# Editing a minibinder against a DUF4253 protein

The starting design is an 83-residue helical minibinder that lays its first helix across the strands of a DUF4253 domain-containing protein from Herpetosiphon. All structures here are computed, and each change in binding is a model's judgement of the interface, not a measurement.

Target: MSSIQQICVLLPSSSVSQWTEDLAALGFMPDPIAQQRQAFGMIKVLDPAQSESVGVYLGERMEVWHGDHPALYEQITTRLGTDQWTAFVVVFAYHPWADQETLMLLRWVAQHYPSYAVVTQYHHLLEPSDVAALDPAMFYWGDNPWDDDDE

Starting design: LLYLMAHKSKIFSILKAGVKAGDDDKGVKAVLDFVQKKGFSLNDKEDRQEIIEALQMMKNMMSDKRAGVKKIIDKIISTLKNL

Predicted complex (target, then binder):
């Protein structure tokens, strides 16, 4: 049974170098799998025996979001005040330690970034007050597309 | 595994497009092209296995109502196993 969850952190592209430094300071290290593919990836292993990890990867480019989710794209652009933003996907196991690590990462973003957006894996744009509440139930807000049918 | 799963929404979008077009082979090719663009080599057994594991996890997230998407996933997995 899959226990891997995700949440997206959207930042102005001008914030990306700071984001990389912050992840390193928070104990994330380059993910060898992403490094082998010459791609951005930072991972924090919480329990190697249980494969508990939180990973942060570069998400799809802005034009993909615009094409696939145009209303959401416009909401993000408005929230950030720019159409030059970068999506990062936080991927984590459904387990209390990984959930809490992810919540602490979101708290860090909310405290240290003047402009940010957080979007659930079901494409629900969270309000800053929702992020500040640090309730893990917010990871699951939105319409789950995996339960719909093909026809 | 986490790296490829970070792209599950895009892979899902590609799979849905294949189902809508009624062209499973186009869906297979588009997903394989995408993962290669993300740095995976179809000539590398470990890369093929990682792609298979990610697709199996995605399939396990889907309800039985996603039969069309699951069918294309199965074709991709079979293709990778026969390489």
């Amino acid at each position: 049974m899959s226990s891997i969850q995700q949440i997206c952190v959207l930042l102005p592209s001008s914030s990306v170098s700071q984001w990389t430094e912050d992840l390193a300071a928070l104990g994330f290290m380059p993910d060898p799998i992403a490094q082998q593919r010459q791609a951005f990836g930072m991972i924090k292993v919480l329990d190697p025996a249980q494969s508990e990890s939180v990973g942060v990867y570069l998400g799809e480019r802005m034009e993909v979001w615009h094409g696939d989710h145009p209303a959401l794209y416009e909401q993000i652009t408005t929230r950030l005040g720019t159409d030059q933003w970068t999506a990062f996907v936080v991927v984590f196991a459904y387990h209390p330690w990984a959930d809490q690590e992810t919540l602490m990462l979101l708290r860090w973003v909310a405290q240290h970034y003047p402009s940010y957006a957080v979007v659930t894996q079901y494409h629900h744009l969270l309000e800053p007050s929702d992020v500040a509440a640090l309730d893990p139930a917010m990871f699951y807000w939105g319409d789950n597309p995996w339960d719909d049918d093909d026809e | 595994l986490l790296y490829l799963m970070a792209h599950k929404s895009k892979i899902f979008s590609i799979l849905k497009a294949g189902v809508k077009a009624g062209d499973d082979d186009k869906g297979v090719k588009a997903v394989l092209d995408f993962v290669q663009k993300k740095g995976f080599s179809l000539n590398d057994k470990e890369d093929r296995q990682e792609i298979i594991e990610a697709l199996q996890m995605m399939k396990n997230m889907m309800s039985d109502k996603r039969a069309g998407v699951k069918k294309i996933i199965d074709k991709i997995i079979s293709t990778l196993k026969n390489l």

Residues belong to the binder unless marked as the target's. L2 and A6 rest on the target's strands around Y57, while Y3, F40, D47 and E50 gather around target R37. F12, M62 and the loop through R66 meet the target's W146 and acidic tail. Each design is compared with the parent, the best design so far.

## Helix 1 and the patch around target R37

Q: L2 lies against target I43, S53, Y57 and V91, F34 grazes target E60, and F40 leans on target R37. What do L2I, F34L and F40L do?

A: The design is predicted to bind far worse, with no reliable placement on the target. Isoleucine's branching may fit the strands poorly, or the lost rings may matter; the effects cannot be separated.

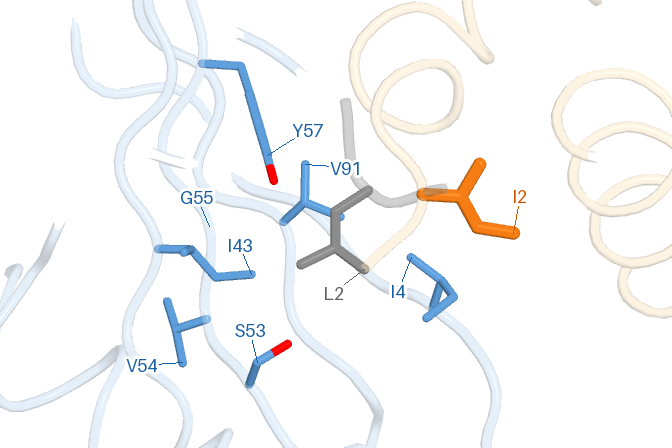
L2I near target I43, S53, Y57 and V91, with the old side chain gray, the new one orange and target residues blue. Only one of the repeated predictions is pictured each time, with dashes for its possible hydrogen bonds; only those that persist from model to model count as bonds in the text.

Q: H7 hydrogen-bonds to target E60. What follows from H7A?

A: Predicted binding is about the same, and the parent stays. A7 makes no lasting contact, and S63 loses its backbone bond to target W146. The histidine's bond appears dispensable here.

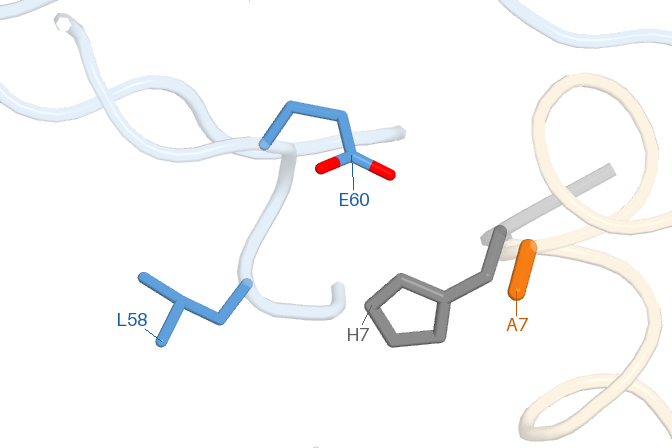
H7A beside target L58 and E60.

Q: F40 contacts target R37, E50 forms a salt bridge with it, and A67's backbone bonds to target D150. How do F40L, E50Q and A67E fare?

A: This design is predicted to bind worse, and its position is uncertain. One possible cause is the new negative charge beside the target's acidic tail.

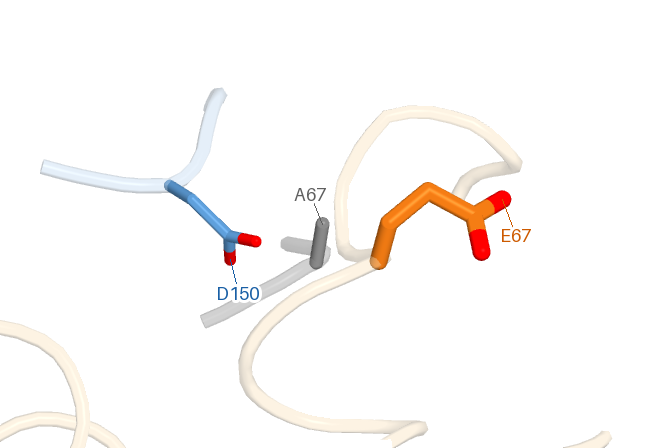
A67E beside target D150.

Q: F40 and E50 both meet target R37, and V69's backbone bonds to target D150. What about F40N, E50D and V69L?

A: Predicted binding is much worse, and the model cannot settle on a complex. Asparagine removes a flat ring from beside the arginine, a plausible but untested cause.

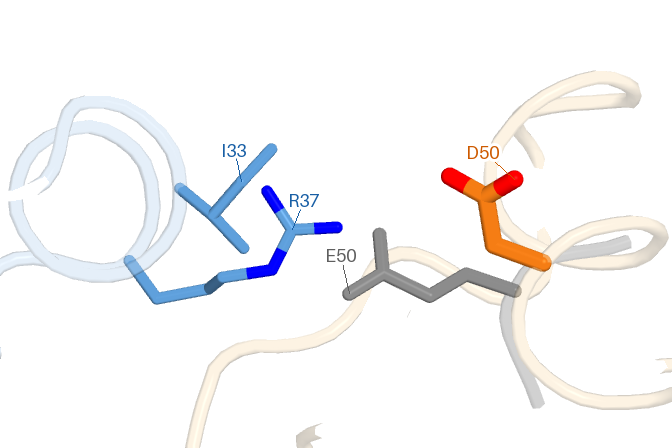
E50D near target I33 and R37, with the variant laid onto the parent's pose.

## The target's acidic tail and the binder's helix 2

Q: H7 bonds to target E60, and K38 brushes target R37 and E60. R66 bonds to the backbone of target P145 and D148 and pairs with target D150. What comes of H7L, K38T and R66Y?

A: The result is predicted to bind far worse, without a dependable pose. Since H7A was tolerated, removing positive charges near target acids is the likelier explanation.

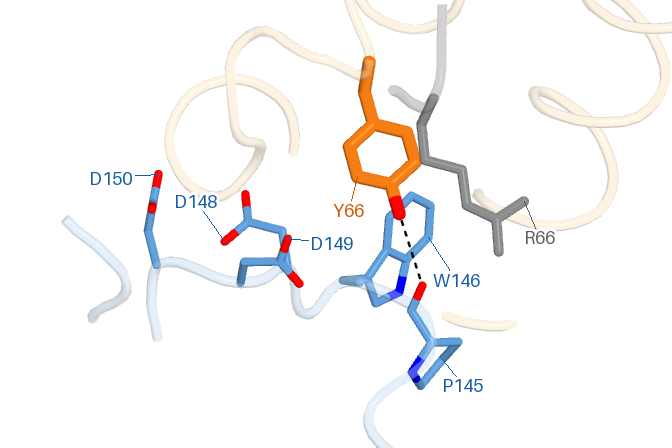
R66Y near target P145, W146 and D148 to D150.

Q: F12 sits against target P145 and W146, while F34 and G39 lightly touch target E60 and R37, respectively. What do F12Y, F34L and G39A change?

A: The design is predicted to bind worse. Y12 keeps only target W146, L34 has no stable contact, and A39 meets target R37. R66 shifts and loses its salt bridge to target D150, so a disturbed grip on the tail may contribute.

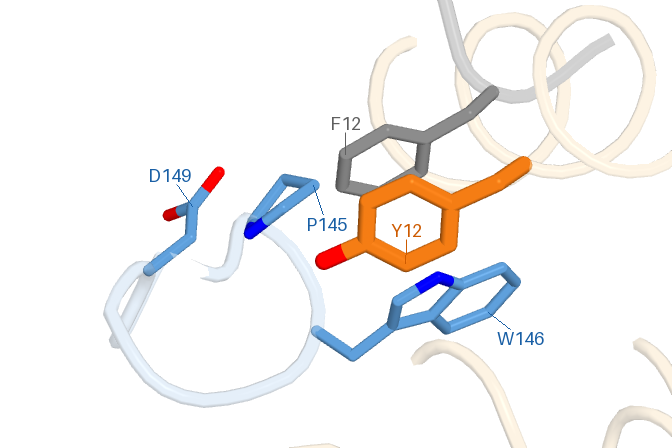
F12Y near target P145, W146 and D149.

Q: L1 rests on target I4, and F34 and K38 skim target E60, with K38 also near target R37. How do L1I, F34G and K38V turn out?

A: Far worse binding is predicted, and no clear arrangement emerges. Glycine and valine both favor helices less than the residues they replace, so helix 2 may be destabilized.

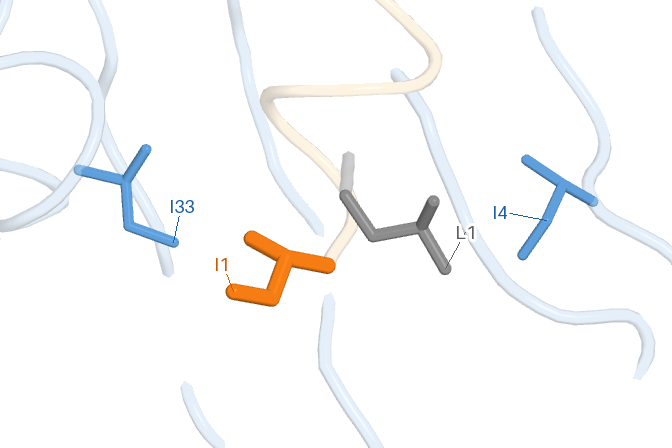
L1I near target I4 and I33.

Q: R66 reaches along the target's tail from P145 to D150. What does R66H do alone?

A: It is predicted to bind worse. H66 bonds to the backbone of target W146 and D148, but the salt bridge is gone, and V19 and K65 also lose target D150. Shorter and mostly neutral, histidine probably suits this acidic stretch less well.

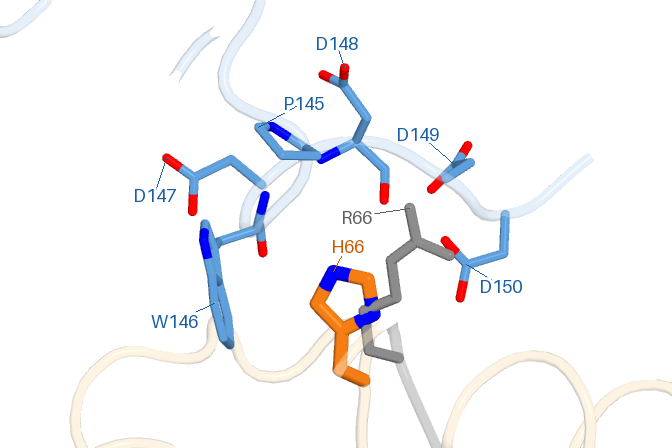
R66H along target residues P145 to D150.

Q: L1 touches target I4, F40 touches target R37, and K65 meets target D149 and D150. What happens with L1A, F40L and K65R?

A: Predicted binding is worse, and the pose is doubtful. K65R preserves the charge, so the smaller side chains at 1 and 40 are more natural suspects.

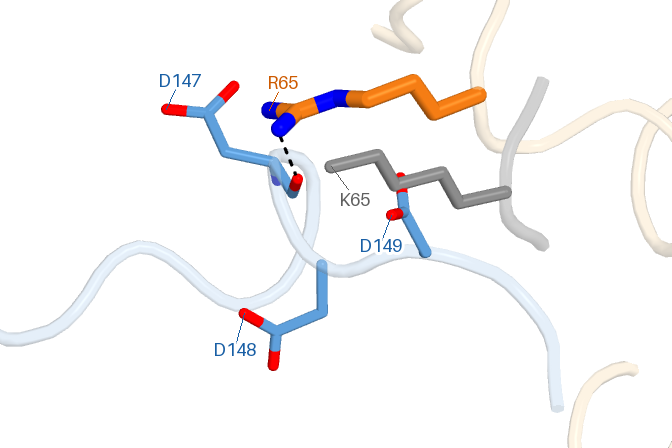
K65R near target D147, D148 and D149.

Q: S13 has no regular partner, while F34 and G39 just reach target E60 and R37, respectively. What about S13E, F34R and G39F?

A: This combination is predicted to bind much worse and cannot be placed reliably. E13 might repel target D68, or a bulky residue might distort the glycine loop, but no contacts are available to decide.

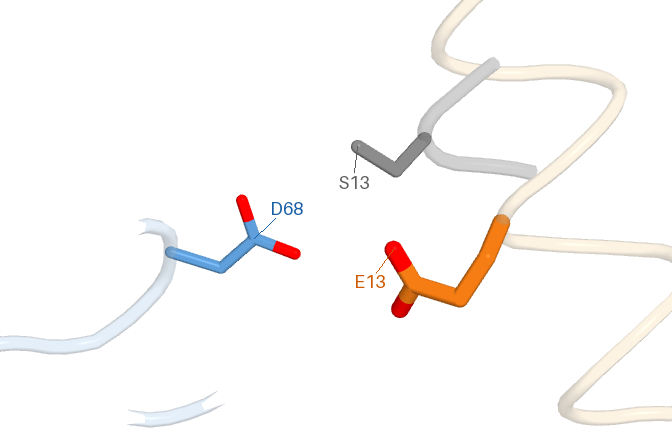
S13E near target D68, with the variant laid onto the parent's pose.

## Helix 3 and its neighbours

Q: E50 forms a salt bridge with target R37. What does E50M do?

A: The design is predicted to bind better and becomes the parent. M50 settles against target I33, L2 gains target I4, and G39's backbone bonds to target R37. A flexible nonpolar side chain probably gains more from covering the isoleucine than the salt bridge offered, especially as D47 still pairs with the arginine.

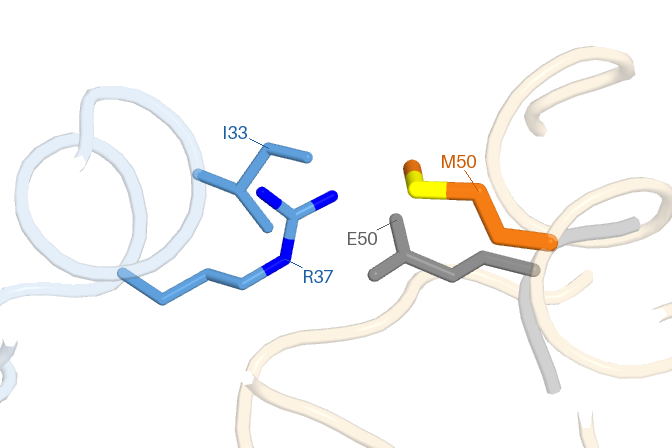
E50M near target I33 and R37.

Q: S9 grazes target Q6, M57 lies against target M1 and I4, and S63 bonds to the backbone of target W146 and D147. How do S9E, M57I and S63V fare?

A: Better binding is predicted, and all three edits carry forward. E9 touches target V64 and hydrogen-bonds to target H123, whereas I57 makes only faint contact and V63 none that persists. Glutamate's longer reach is a likely contributor, though it is not tested alone.

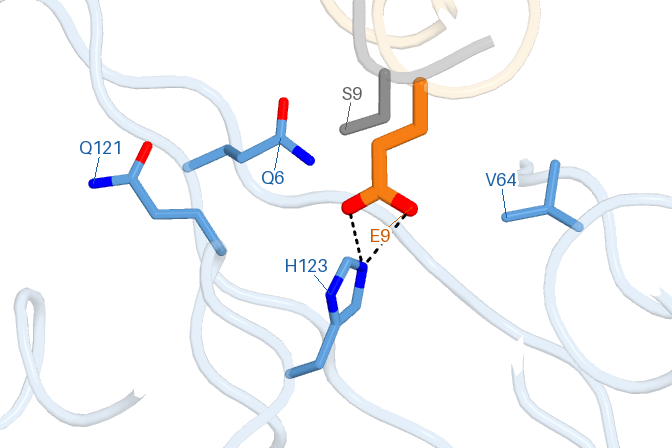
S9E near target Q6, V64, Q121 and H123.

Q: K26 and V63 have no consistent target contacts, and M61 leans on target W146. What follows from K26A, M61Q and V63S?

A: The design is predicted to bind better, making it the new parent. Q61 bonds to the backbone of target I4, and the restored S63 regains its bonds to target W146 and D147. A26 still has no partner, while the backbones of M5 and A6 now bond to target Q6 and R61. These polar links may seat the binder more precisely, but no single edit can take the credit.

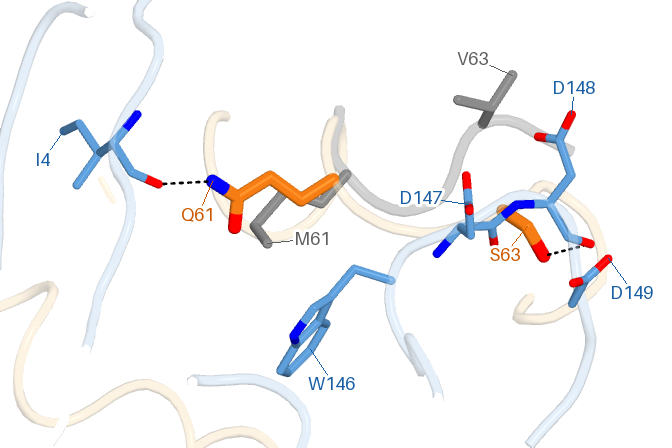
V63S and M61Q near target I4 and W146 to D149.

## Helix 1 and the R66 loop

Q: L2 covers target S53, V54, Y57 and V91. K10 contacts target E60 and V64 and pairs with target E63, and I57 brushes target S2 and I4. What do L2K, K10H and I57M do?

A: Predicted binding is far worse. K2 bonds to target S53 but loses target V54, H10 keeps only target E60, and M57 meets target I4. Placing a charge on a largely nonpolar patch and giving up a salt bridge are both plausible costs.

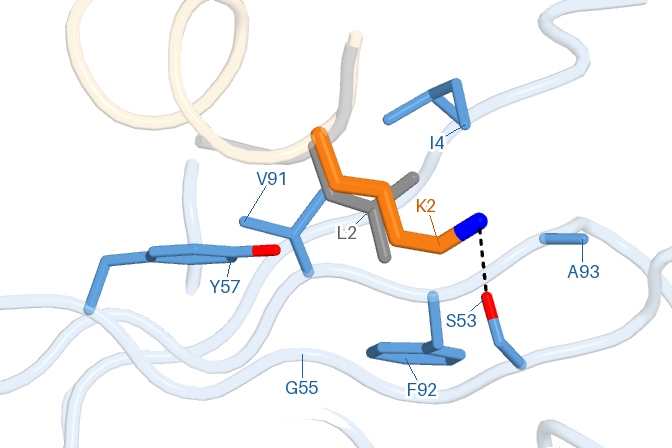
L2K among target I4, S53, Y57 and V91.

Q: In this parent, R66 hydrogen-bonds to the backbone of target P145. What comes of R66E?

A: It is predicted to bind far worse. E66 only grazes target P145, and distant contacts from L1, M5 and A6 disappear. Glutamate cannot donate that hydrogen bond and probably repels the acidic tail, consistent with a preference for positive charge here.

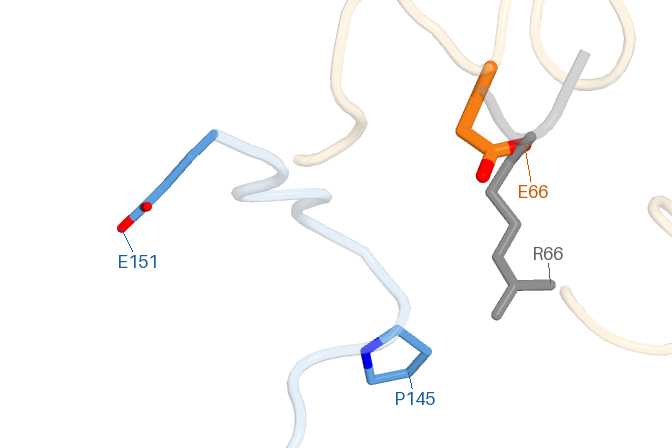
R66E near target P145 and E151.

Q: Y3 nestles among target I33, A34, R37, A39 and Y57. E9 pairs with target R61 and bonds to target W65 and H123, and R66 bonds to target P145. How do Y3D, E9V and R66F turn out?

A: The design is predicted to bind much worse. D3 gains a salt bridge with target R37 but gives up target I33, A34 and A39. V9 loses the polar network, and F66 rests on target W146 and D147. The new contacts apparently cannot replace the lost packing and bonds.

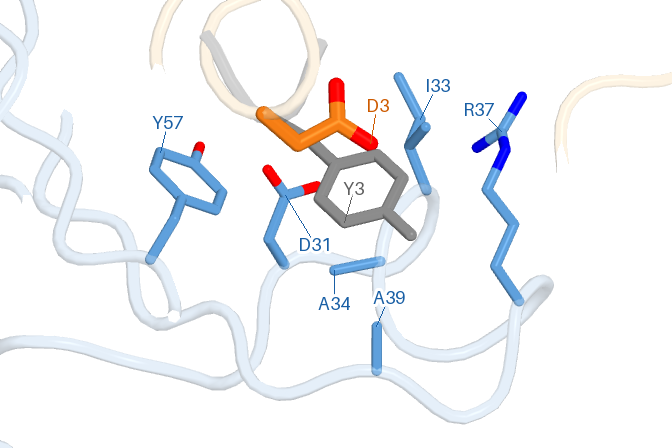
Y3D among target I33, A34, R37, A39 and Y57.

## What the target wants

The best design is the one made by K26A, M61Q and V63S. It differs from the start by S9E, K26A, E50M, M57I and M61Q, has a confidently modelled interface, and is predicted to bind far better.

Final design: LLYLMAHKEKIFSILKAGVKAGDDDAGVKAVLDFVQKKGFSLNDKEDRQMIIEALQIMKNQMSDKRAGVKKIIDKIISTLKNL

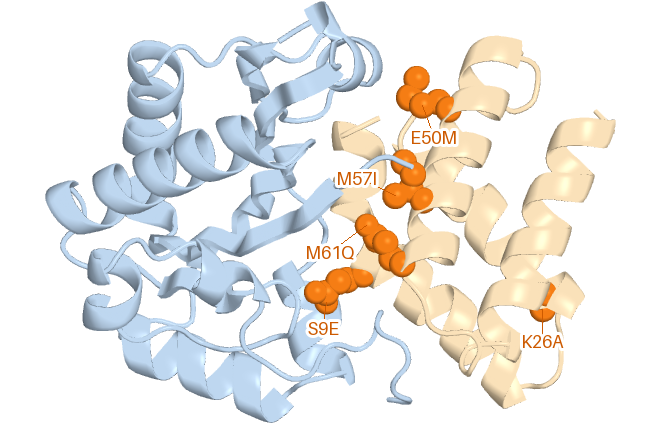
The final complex, with the target pale blue, the binder pale orange and side chains that differ from the start as orange spheres.

The predictions favor a nonpolar centre with matched polar groups around it. They keep leucine at 2 on the target's strands and tyrosine at 3 beside target I33 and R37, and prefer methionine at 50 against target I33. Around these, they favor E9 for target R61, W65 and H123, K10 for target E63, and Q61 and S63 for the target's backbone. F12 lies against target W146, and arginine at 66 suits the acidic tail. H7 appears less important.

The clearest thing to avoid is a negative charge at 66, and histidine there also lowers predicted binding. Charges at 2 or 3 and loss of the rings at 34 or 40 look unfavorable too, though these were only tried alongside other edits.